# Side-chain changes in an antibody Fv against a bacterial carboxymuconolactone decarboxylase family protein

The target is a bacterial protein of the carboxymuconolactone decarboxylase family, possibly a single domain of it: MHEHLPDIYVSFRDRFGAVAAQQDALASAVDAAGPLDAKTTRLVKLGIAVGAQAEGAVRSNVRKALDAGATVAEIEQVILLGLTTRGFPAVVAAWQWMNDVVGERR

The starting Fv, numbered sequentially along each chain: VH: QVQLQESGPGLVKPSETLSLTCAVSGHSIDIFSAWGWIRQPPGRGLEWIGSIYYGGTTRTNPSLKSRATISVDTSKNQFSLKLNSVTAADTAVYYCARHKPGSRAFGYWGQGTLVTVSS VL: DIQLTQSPSFLSASVGDRVTIICRASQGIELQLAWYQQKPGKAPKLLIYAASSLESGVPSRFSGSGSGTEFTLTISSLQPEDFATYYCQQGWDFPLTFGQGTKVEIK

A model of the two together, with the target as the first chain:
Amino acid sequence: MHEHLPDIYVSFRDRFGAVAAQQDALASAVDAAGPLDAKTTRLVKLGIAVGAQAEGAVRSNVRKALDAGATVAEIEQVILLGLTTRGFPAVVAAWQWMNDVVGERR
Amino acid sequence: QVQLQESGPGLVKPSETLSLTCAVSGHSIDIFSAWGWIRQPPGRGLEWIGSIYYGGTTRTNPSLKSRATISVDTSKNQFSLKLNSVTAADTAVYYCARHKPGSRAFGYWGQGTLVTVSS
Amino acid sequence: DIQLTQSPSFLSASVGDRVTIICRASQGIELQLAWYQQKPGKAPKLLIYAASSLESGVPSRFSGSGSGTEFTLTISSLQPEDFATYYCQQGWDFPLTFGQGTKVEIK
């Protein structure tokens, strides 16, 4: 179920199902390649998404981090780490997207 | 062809340390491989004990409450399990195994060795 | 800890039957599920990894599907050598965990 994905992303996956399947397999292999646990993996991916200013990835990794047991404080710290690596606009955007996800889950 | 072989005592007294070694042939224990220990009590299901990754990083099952230590000796191409303070509940067939690259599944398994904890 | 529950725990089937085993995870594990076959006195043998990828040397009558919390192992036409116990295993988070097993016996 892709209920938290943008419509264009769902459409892309539907049109290019075989490509999407290979992308999913790659993601699985990357996540399983070493000893990082699910929480750590999601927080690192969140940091990468914040740096890339990728709204969908930020929202997705906030949800997955919460599901993996990360606290809101830990997620906020990951976002704040962007201040010294990416800059203020990226951080404020990611913080807004995090707040949206947290609000939806109440 | 990767082959794994468990060795160690088949009988261990309660409160003592269970020690097993897995000899690996057909592949070197290197920075691209991960290795694990799994056990199966007689007539029961499978329980992951722990795994060791390159650089010596280990993950162990919290259910064993830090009693399990996994180590590797690359010069002998072996990895080992020590389980402290055993009880009858630790009686099981013990398997060593290799993680499939890019997966946390286990692609190669040893034949298994029964360890009985008894007075 | 992520709990895996297999259904059925036991099934009786005839050679040639289509067999389906379900594994349900207590939380989302994306595609991080493997299936094993184990015969009495033998080590488990990997059949499927990453939910649907067939391990080398495993007959094509075995297939896996699913994602998230529900996964299926299918044997399209059961053969005499397929009577065994089957386990699922998740690789999403530590500790790594196995399902309780499904025993497939001759009807």
């Amino acid at each position: 179920m892709h209920e938290h994905l943008p419509d264009i992303y769902v459409s892309f996956r539907d049109r290019f199902g075989a490509v999407a399947a290979q992308q999913d397999a790659l993601a699985s292999a990357v996540d399983a390649a070493g000893p990082l646990d699910a929480k750590t993996t999601r927080l690192v991916k969140l940091g990468i998404a914040v740096g890339a200013q990728a709204e969908g990835a930020v929202r997705s990794n906030v949800r997955k981090a919460l599901d993996a047991g990360a606290t809101v404080a830990e997620i906020e710290q990951v976002i704040l780490l962007g201040l010294t690596t990416r800059g203020f606009p990226a951080v404020v955007a990611a913080w807004q997207w995090m707040n949206d996800v947290v609000g939806e889950r109440r | 062809q990767v082959q794994l072989q468990e060795s160690g005592p088949g009988l261990v007294k309660p409160s003592e340390t269970l020690s097993l070694t897995c000899a690996v042939s057909g592949h070197s224990i290197d920075i691209f491989s991960a290795w694990g220990w799994i056990r199966q009590p007689p007539g029961r299901g499978l329980e992951w004990i722990g795994s060791i990754y390159y650089g010596g990083t280990t993950r162990t099952n919290p259910s064993l409450k830090s009693r399990a230590t996994i180590s590797v000796d690359t010069s002998k191409n072996q990895f080992s399990l020590k389980l402290n303070s055993v009880t009858a509940a630790d009686t099981a067939v013990y398997y060593c195994a290799r993680h499939k690259p890019g997966s946390r599944a286990f692609g190669y398994w040893g034949q298994g060795t029964l360890v009985t904890v008894s007075s | 800890d992520i709990q895996l529950t297999q259904s059925p725990s036991f099934l009786s089937a005839s050679v040639g039957d289509r067999v389906t085993i379900i594994c349900r995870a207590s939380q989302g594990i994306e595609l991080q599920l493997a299936w094993y076959q184990q015969k009495p006195g033998k080590a488990p043998k990997l059949l499927i990894y990453a939910a649907s990828s067939l391990e080398s040397g495993v007959p094509s009558r075995f297939s896996g599907s699913g994602s998230g919390t529900e996964f299926t192992l299918t044997i399209s036409s059961l053969q005499p050598e397929d009577f065994a116990t089957y386990y699922c295993q998740q690789g999403w988070d530590f500790p790594l965990t196995f399902g309780q097993g499904t025993k497939v016996e001759i009807k």

All structures and binding differences described here are computational predictions, not experimental observations.

## 1. VH G102->Q

Predicted affinity is essentially unchanged from the starting design, which remains the incumbent. VH G102, in CDR-H3, only grazes the target helix at S28, A29 and A32. Glutamine reaches further, yet it merely brushes target A29 and A32. Alanine side chains offer an amide nothing to hydrogen-bond with, which may be why the extra length achieves so little.

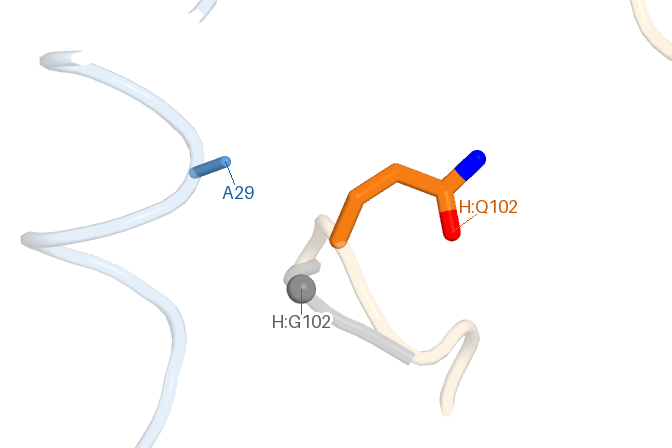
VH G102->Q beside target A29, with the old side chain in gray, the new one in orange and target residues in blue. Each close-up shows one of several predicted models, with close polar atoms joined by dashes; only those that persist from model to model count as bonds in the text.

## 2. VH Y53->V/VL F94->Y

This mutant is predicted to bind much more weakly than the incumbent. VH Y53 in CDR-H2 normally lies against target G34 and P35, while VL F94 in CDR-L3 rests on P35 and D37 of the same target loop. After the changes, the model cannot place the Fv reliably, so there are no new contacts to read. Valine gives up a flat ring, and tyrosine adds a polar hydroxyl where there was none. Either change, or both, could be responsible.

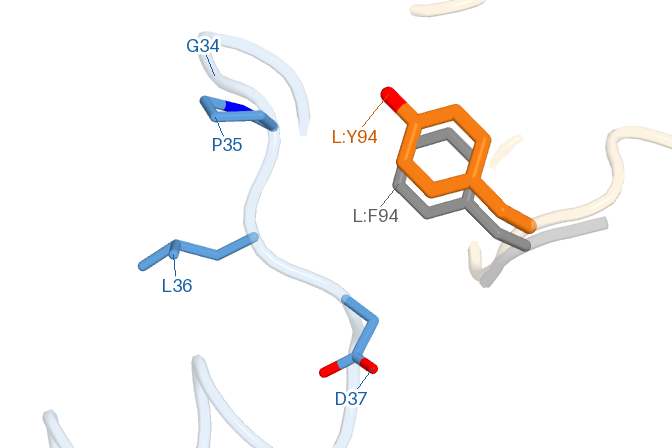
The VL F94->Y change, shown with target G34, P35, L36 and D37.

## 3. VH Y53->K

Computed binding goes down sharply, and the incumbent stays. The contact of VH Y53 with target G34 and P35 gives way to a complex whose geometry is uncertain. Glycine leaves the backbone exposed and proline presents a nonpolar ring, a surface well suited to an aromatic face. A flexible, charged lysine probably cannot cover it in the same way. Because this change stands alone, it shows that VH position 53 is sensitive in its own right.

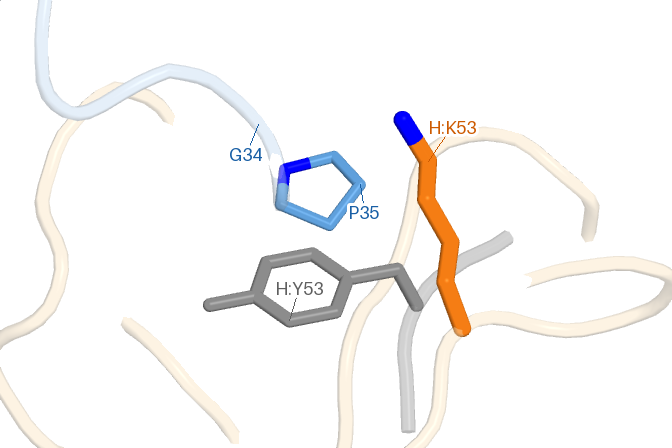
VH Y53->K next to target G34 and P35.

## 4. VH G102->F

The mutant is predicted to bind better and becomes the incumbent. Where glycine skimmed the helix, VH F102 settles against target A29 and against A33 in the adjoining loop. Elsewhere, VL W92 picks up a contact with target R42.

Glutamine at this position made no real difference, so added size alone is an unlikely explanation. The patch seems to reward a broad, hydrophobic side chain that can shield the alanine methyl groups from water.

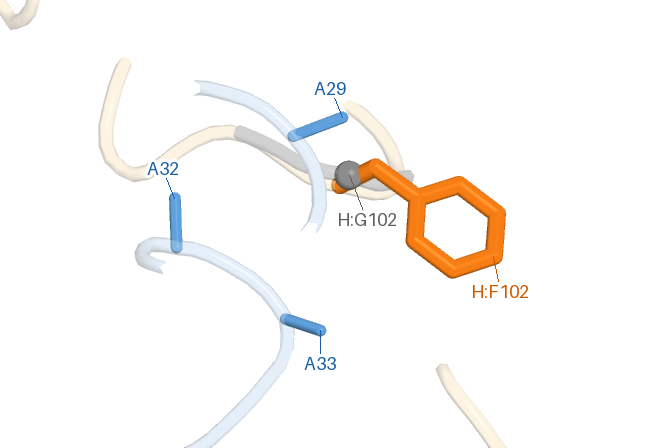
VH G102->F with target A29, A32 and A33.

## 5. VH S33->T

The calculation rates this mutant about level with the incumbent, and the change is not kept. Neither serine nor threonine at this CDR-H1 position touches the target consistently, so the added methyl group has no evident partner. The contact between VL W92 and target R42 disappears without a clear cost, suggesting that it was not the main source of the previous gain.

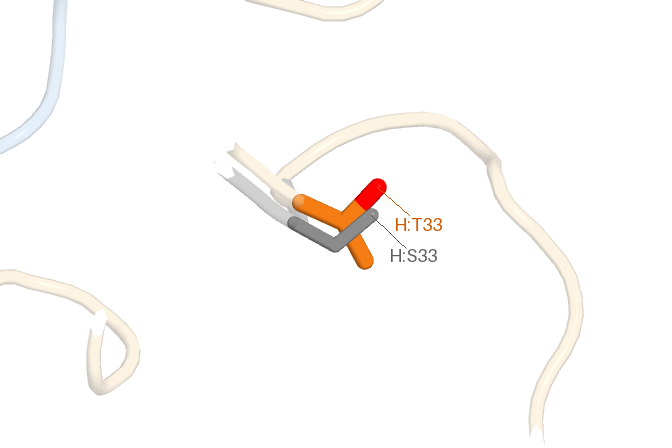
VH S33->T, with no target residue close enough to be drawn.

## 6. VH R59->V/VH S103->W

The pair is strongly disfavored by the calculation and is dropped. VH R59 in CDR-H2 both touches target P35 and hydrogen-bonds to its backbone. Valine keeps the touch but cannot form the bond. In CDR-H3, VH S103 only skirts target A32, whereas tryptophan lies against S28 and A29.

Meanwhile, VH F102 loses its hold on target A29 and A33, and VL W92 leaves R42. The tryptophan may compete with its neighbor for the same stretch of helix, but that effect cannot be separated from the missing hydrogen bond.

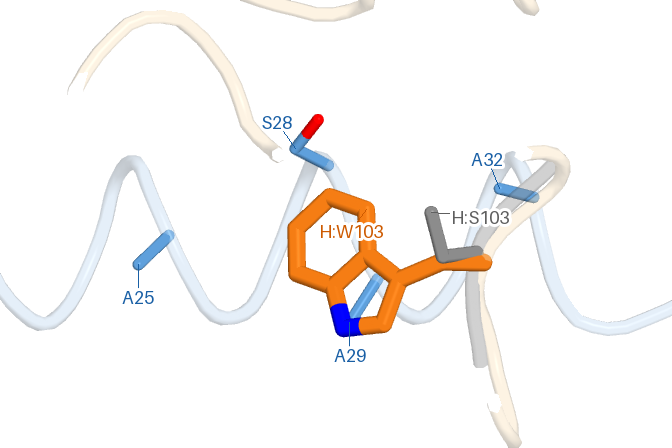
The VH S103->W change, shown with target A25, S28, A29 and A32.

## 7. VH R59->I/VH S103->M

Predicted affinity decreases steeply, leaving the incumbent in place. No dependable arrangement of the complex emerges this time. Isoleucine, like valine, cannot reproduce the hydrogen bond from VH R59 to the backbone of target P35. Methionine puts a longer side chain where VH S103 had only a glancing contact with target A32. Both mutants at these positions remove the arginine and enlarge the serine, so it remains unclear which matters more.

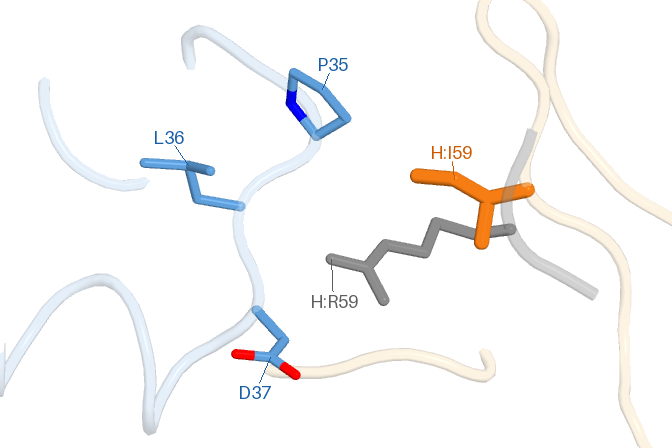
The VH R59->I change, shown with target P35, L36 and D37.

## 8. VH Y53->P/VL D93->A

This combination is predicted to bind far worse and is set aside. The model again fails to settle on a placement. Proline removes the VH Y53 ring from target G34 and P35, and it also restricts the CDR-H2 backbone. VL D93 in CDR-L3 lies against target A38 and hydrogen-bonds to its backbone, but it also sits near the like charge of target D37.

Alanine would remove that repulsion along with any hydrogen bonding by the side chain. Since replacing VH Y53 alone was already very costly, this mutant says little about VL position 93.

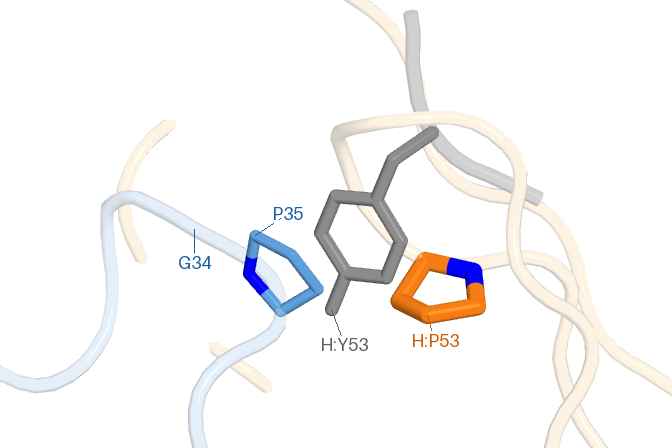
The VH Y53->P change, shown with target G34 and P35.

## 9. VL F94->A

Computed binding falls a long way, so phenylalanine stays. VL F94 covers target P35 and D37, and with only a methyl group in its place the Fv has no well-defined position on the target. The ring probably supplies nonpolar surface that helps seat the target loop. Together with the result for VH Y53, this points to the region around target P35 as an anchor held by aromatic side chains from both chains.

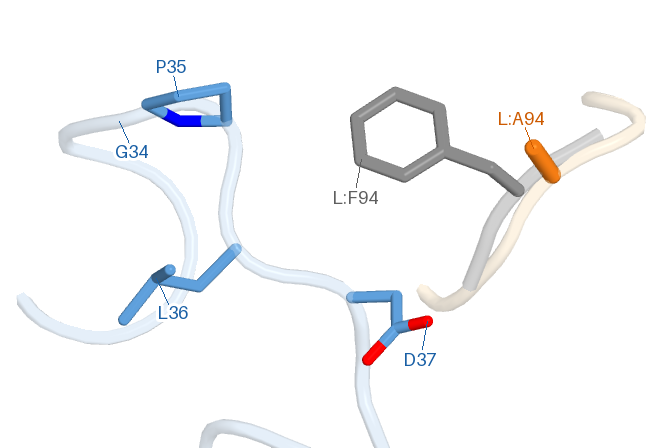
VL F94->A with target G34, P35, L36 and D37.

## 10. VL Q32->L

Predicted affinity increases, and this mutant takes over as the incumbent, with VH F102 retained. VL Q32 in CDR-L1 hydrogen-bonded to the backbone of target S28. Leucine gives up that bond and instead nestles against target S28 and A32.

Its neighbors adjust too. VL E30 gains a hydrogen bond to target S28 while losing its salt bridge to K64. VL L31 now touches target A25 and hydrogen-bonds to S28 through its own backbone. A compact nonpolar side chain appears to help CDR-L1 fit the helix, enough to outweigh the lost polar contacts.

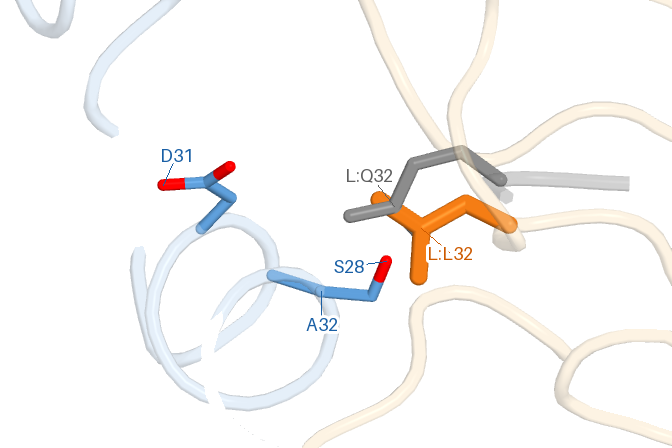
VL Q32->L with target S28, D31 and A32.

## 11. VH G55->D/VL W92->Y

The double mutant is predicted to bind more tightly, and both changes pass into the new incumbent. VH position 55 in CDR-H2 makes no lasting contact with the target as either glycine or aspartate. In CDR-L3, VL W92 lay against target D31, A38 and R42. Tyrosine keeps the A38 contact and hydrogen-bonds to R42, while VL E30 comes to rest against target D31.

A smaller ring with a hydroxyl plausibly suits this charged edge of the site. However, neither change is tested alone, and the aspartate could contribute through loop shape or longer-range electrostatics.

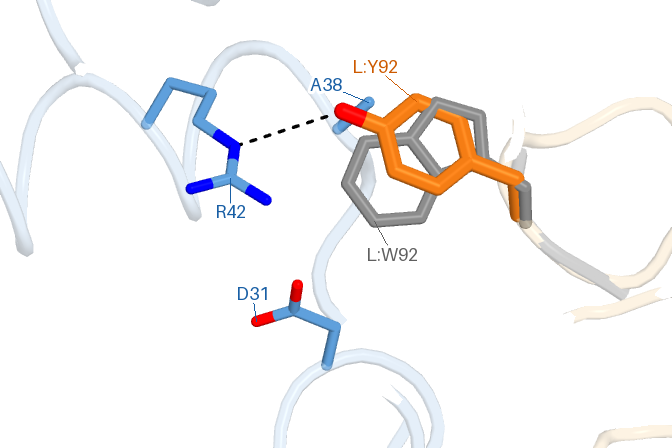
The VL W92->Y change, shown with target D31, A38 and R42.

## 12. VL L31->W

The mutant is predicted to bind much worse than the incumbent and is discarded. VL L31 touches target D24 and A25, and its backbone hydrogen-bonds to S28. Tryptophan retains only the D24 contact. VL E30 also loses touch with target D31, and the hydrogen bond from VL Y92 to target R42 is gone. Losses in both CDR-L1 and CDR-L3 suggest that the bulky indole shifts VL out of its close fit.

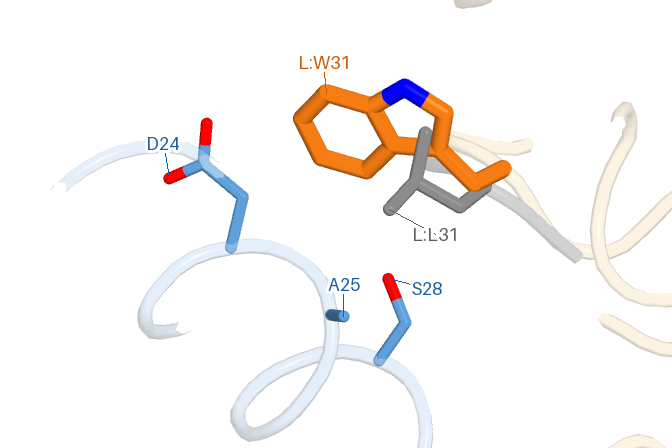
VL L31->W with target D24, A25 and S28.

## 13. VL Q27->K

Computed binding hardly moves, and the incumbent is unchanged. VL Q27 in CDR-L1 sits at the fringe of the interface, just within reach of target D67. Lysine offers a complementary charge, but its contact is equally faint and no salt bridge appears. At such a peripheral site, water probably screens much of the attraction.

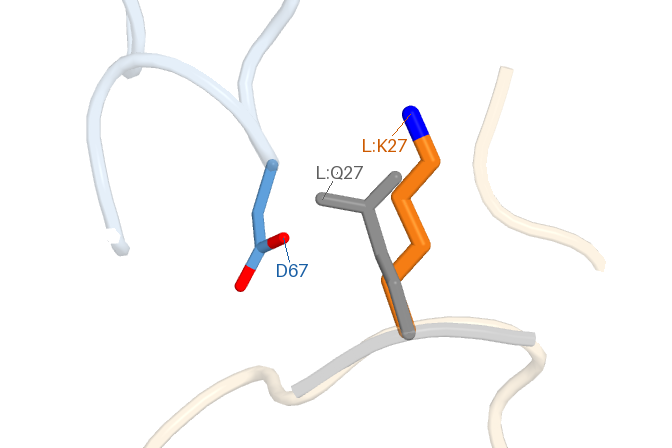
VL Q27->K near target D67.

## 14. VL L32->F

The calculation heavily disfavors this change, so leucine is retained. VL F32 keeps the contacts with target S28 and A32 and also reaches D31. Its neighbors pay for this: VL E30 loses its hydrogen bond to target S28 and its contact with D31, and VL L31 parts from target A25.

With glutamine, leucine and phenylalanine all tried, the position seems to favor a nonpolar side chain of limited size. A larger residue can touch more of the target itself while loosening the loop around it.

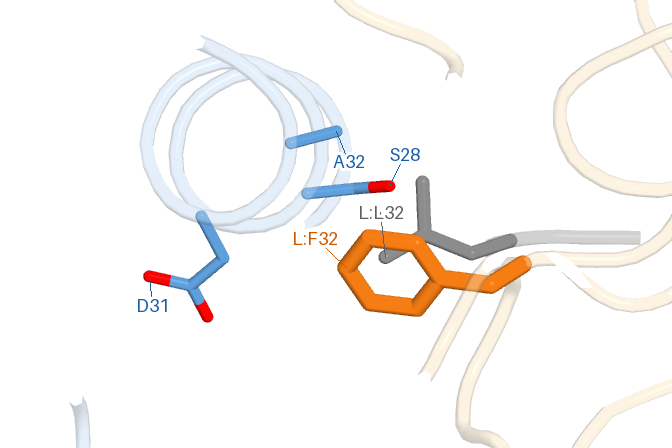
VL L32->F with target S28, D31 and A32.

## 15. VH Y53->K

Made on the current incumbent, this change is once more predicted to bind far more weakly and is not adopted. In this background, VH Y53 hydrogen-bonds to the backbone of target G34 as well as lying against G34 and P35. With lysine, the model again finds no trustworthy way to seat the Fv. The gains made elsewhere do not appear to compensate for losing the tyrosine.

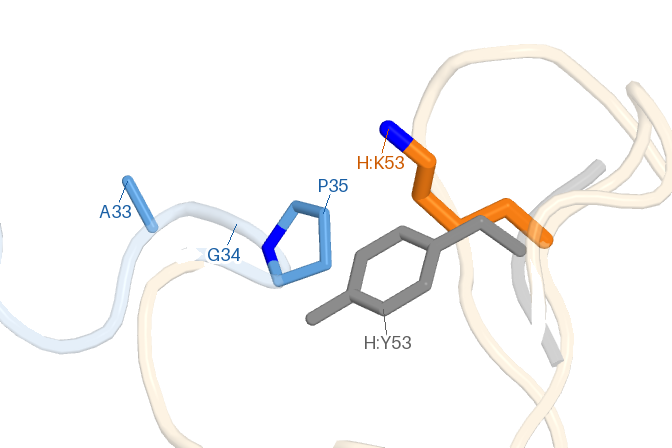
VH Y53->K, with the mutant laid onto the earlier design's pose and target A33, G34 and P35 drawn.

## The resulting design

The best design overall is mutant 11, which carries VH G55->D/VH G102->F/VL Q32->L/VL W92->Y. It is predicted to bind far better than the starting Fv, and its interface is modelled with confidence.

Its sequence is: VH: QVQLQESGPGLVKPSETLSLTCAVSGHSIDIFSAWGWIRQPPGRGLEWIGSIYYDGTTRTNPSLKSRATISVDTSKNQFSLKLNSVTAADTAVYYCARHKPFSRAFGYWGQGTLVTVSS VL: DIQLTQSPSFLSASVGDRVTIICRASQGIELLLAWYQQKPGKAPKLLIYAASSLESGVPSRFSGSGSGTEFTLTISSLQPEDFATYYCQQGYDFPLTFGQGTKVEIK

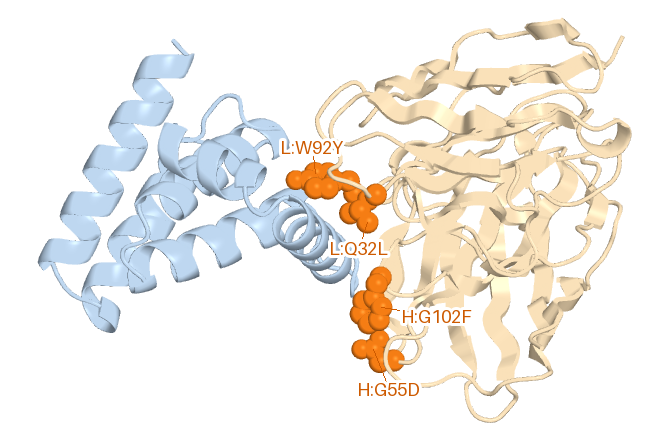
The whole final complex, with the target in pale blue, the binder in pale orange and the side chains that differ from the start as orange spheres.

## What this target wants from a binder

The predictions favor a close grip on the target loop from G34 to D37, with aromatic rings at VH Y53 and VL F94 flanking P35. VH T57 adds contact with that proline, and VH R59 and VH R104 hydrogen-bond to the loop's backbone. Both arginines look worth keeping, although R59 was changed only in pairs and R104 not at all.

Along the target's alanine-rich helix, the calculations favor hydrophobic side chains sized to the space: phenylalanine at VH 102 and leucine at VL 31 and 32. Around target A38 and R42, the favored design uses polar partners, with VL Y92 and VL E30 engaging R42 and VL D93 bonding to the backbone of A38.

The predictions argue against removing the rings beside target P35, putting bulky aromatics at VL 31 or 32, or combining a larger VH 103 with the loss of VH R59. Changes outside the interface or at its fringe, such as those at VH 33 and VL 27, bring little computed benefit.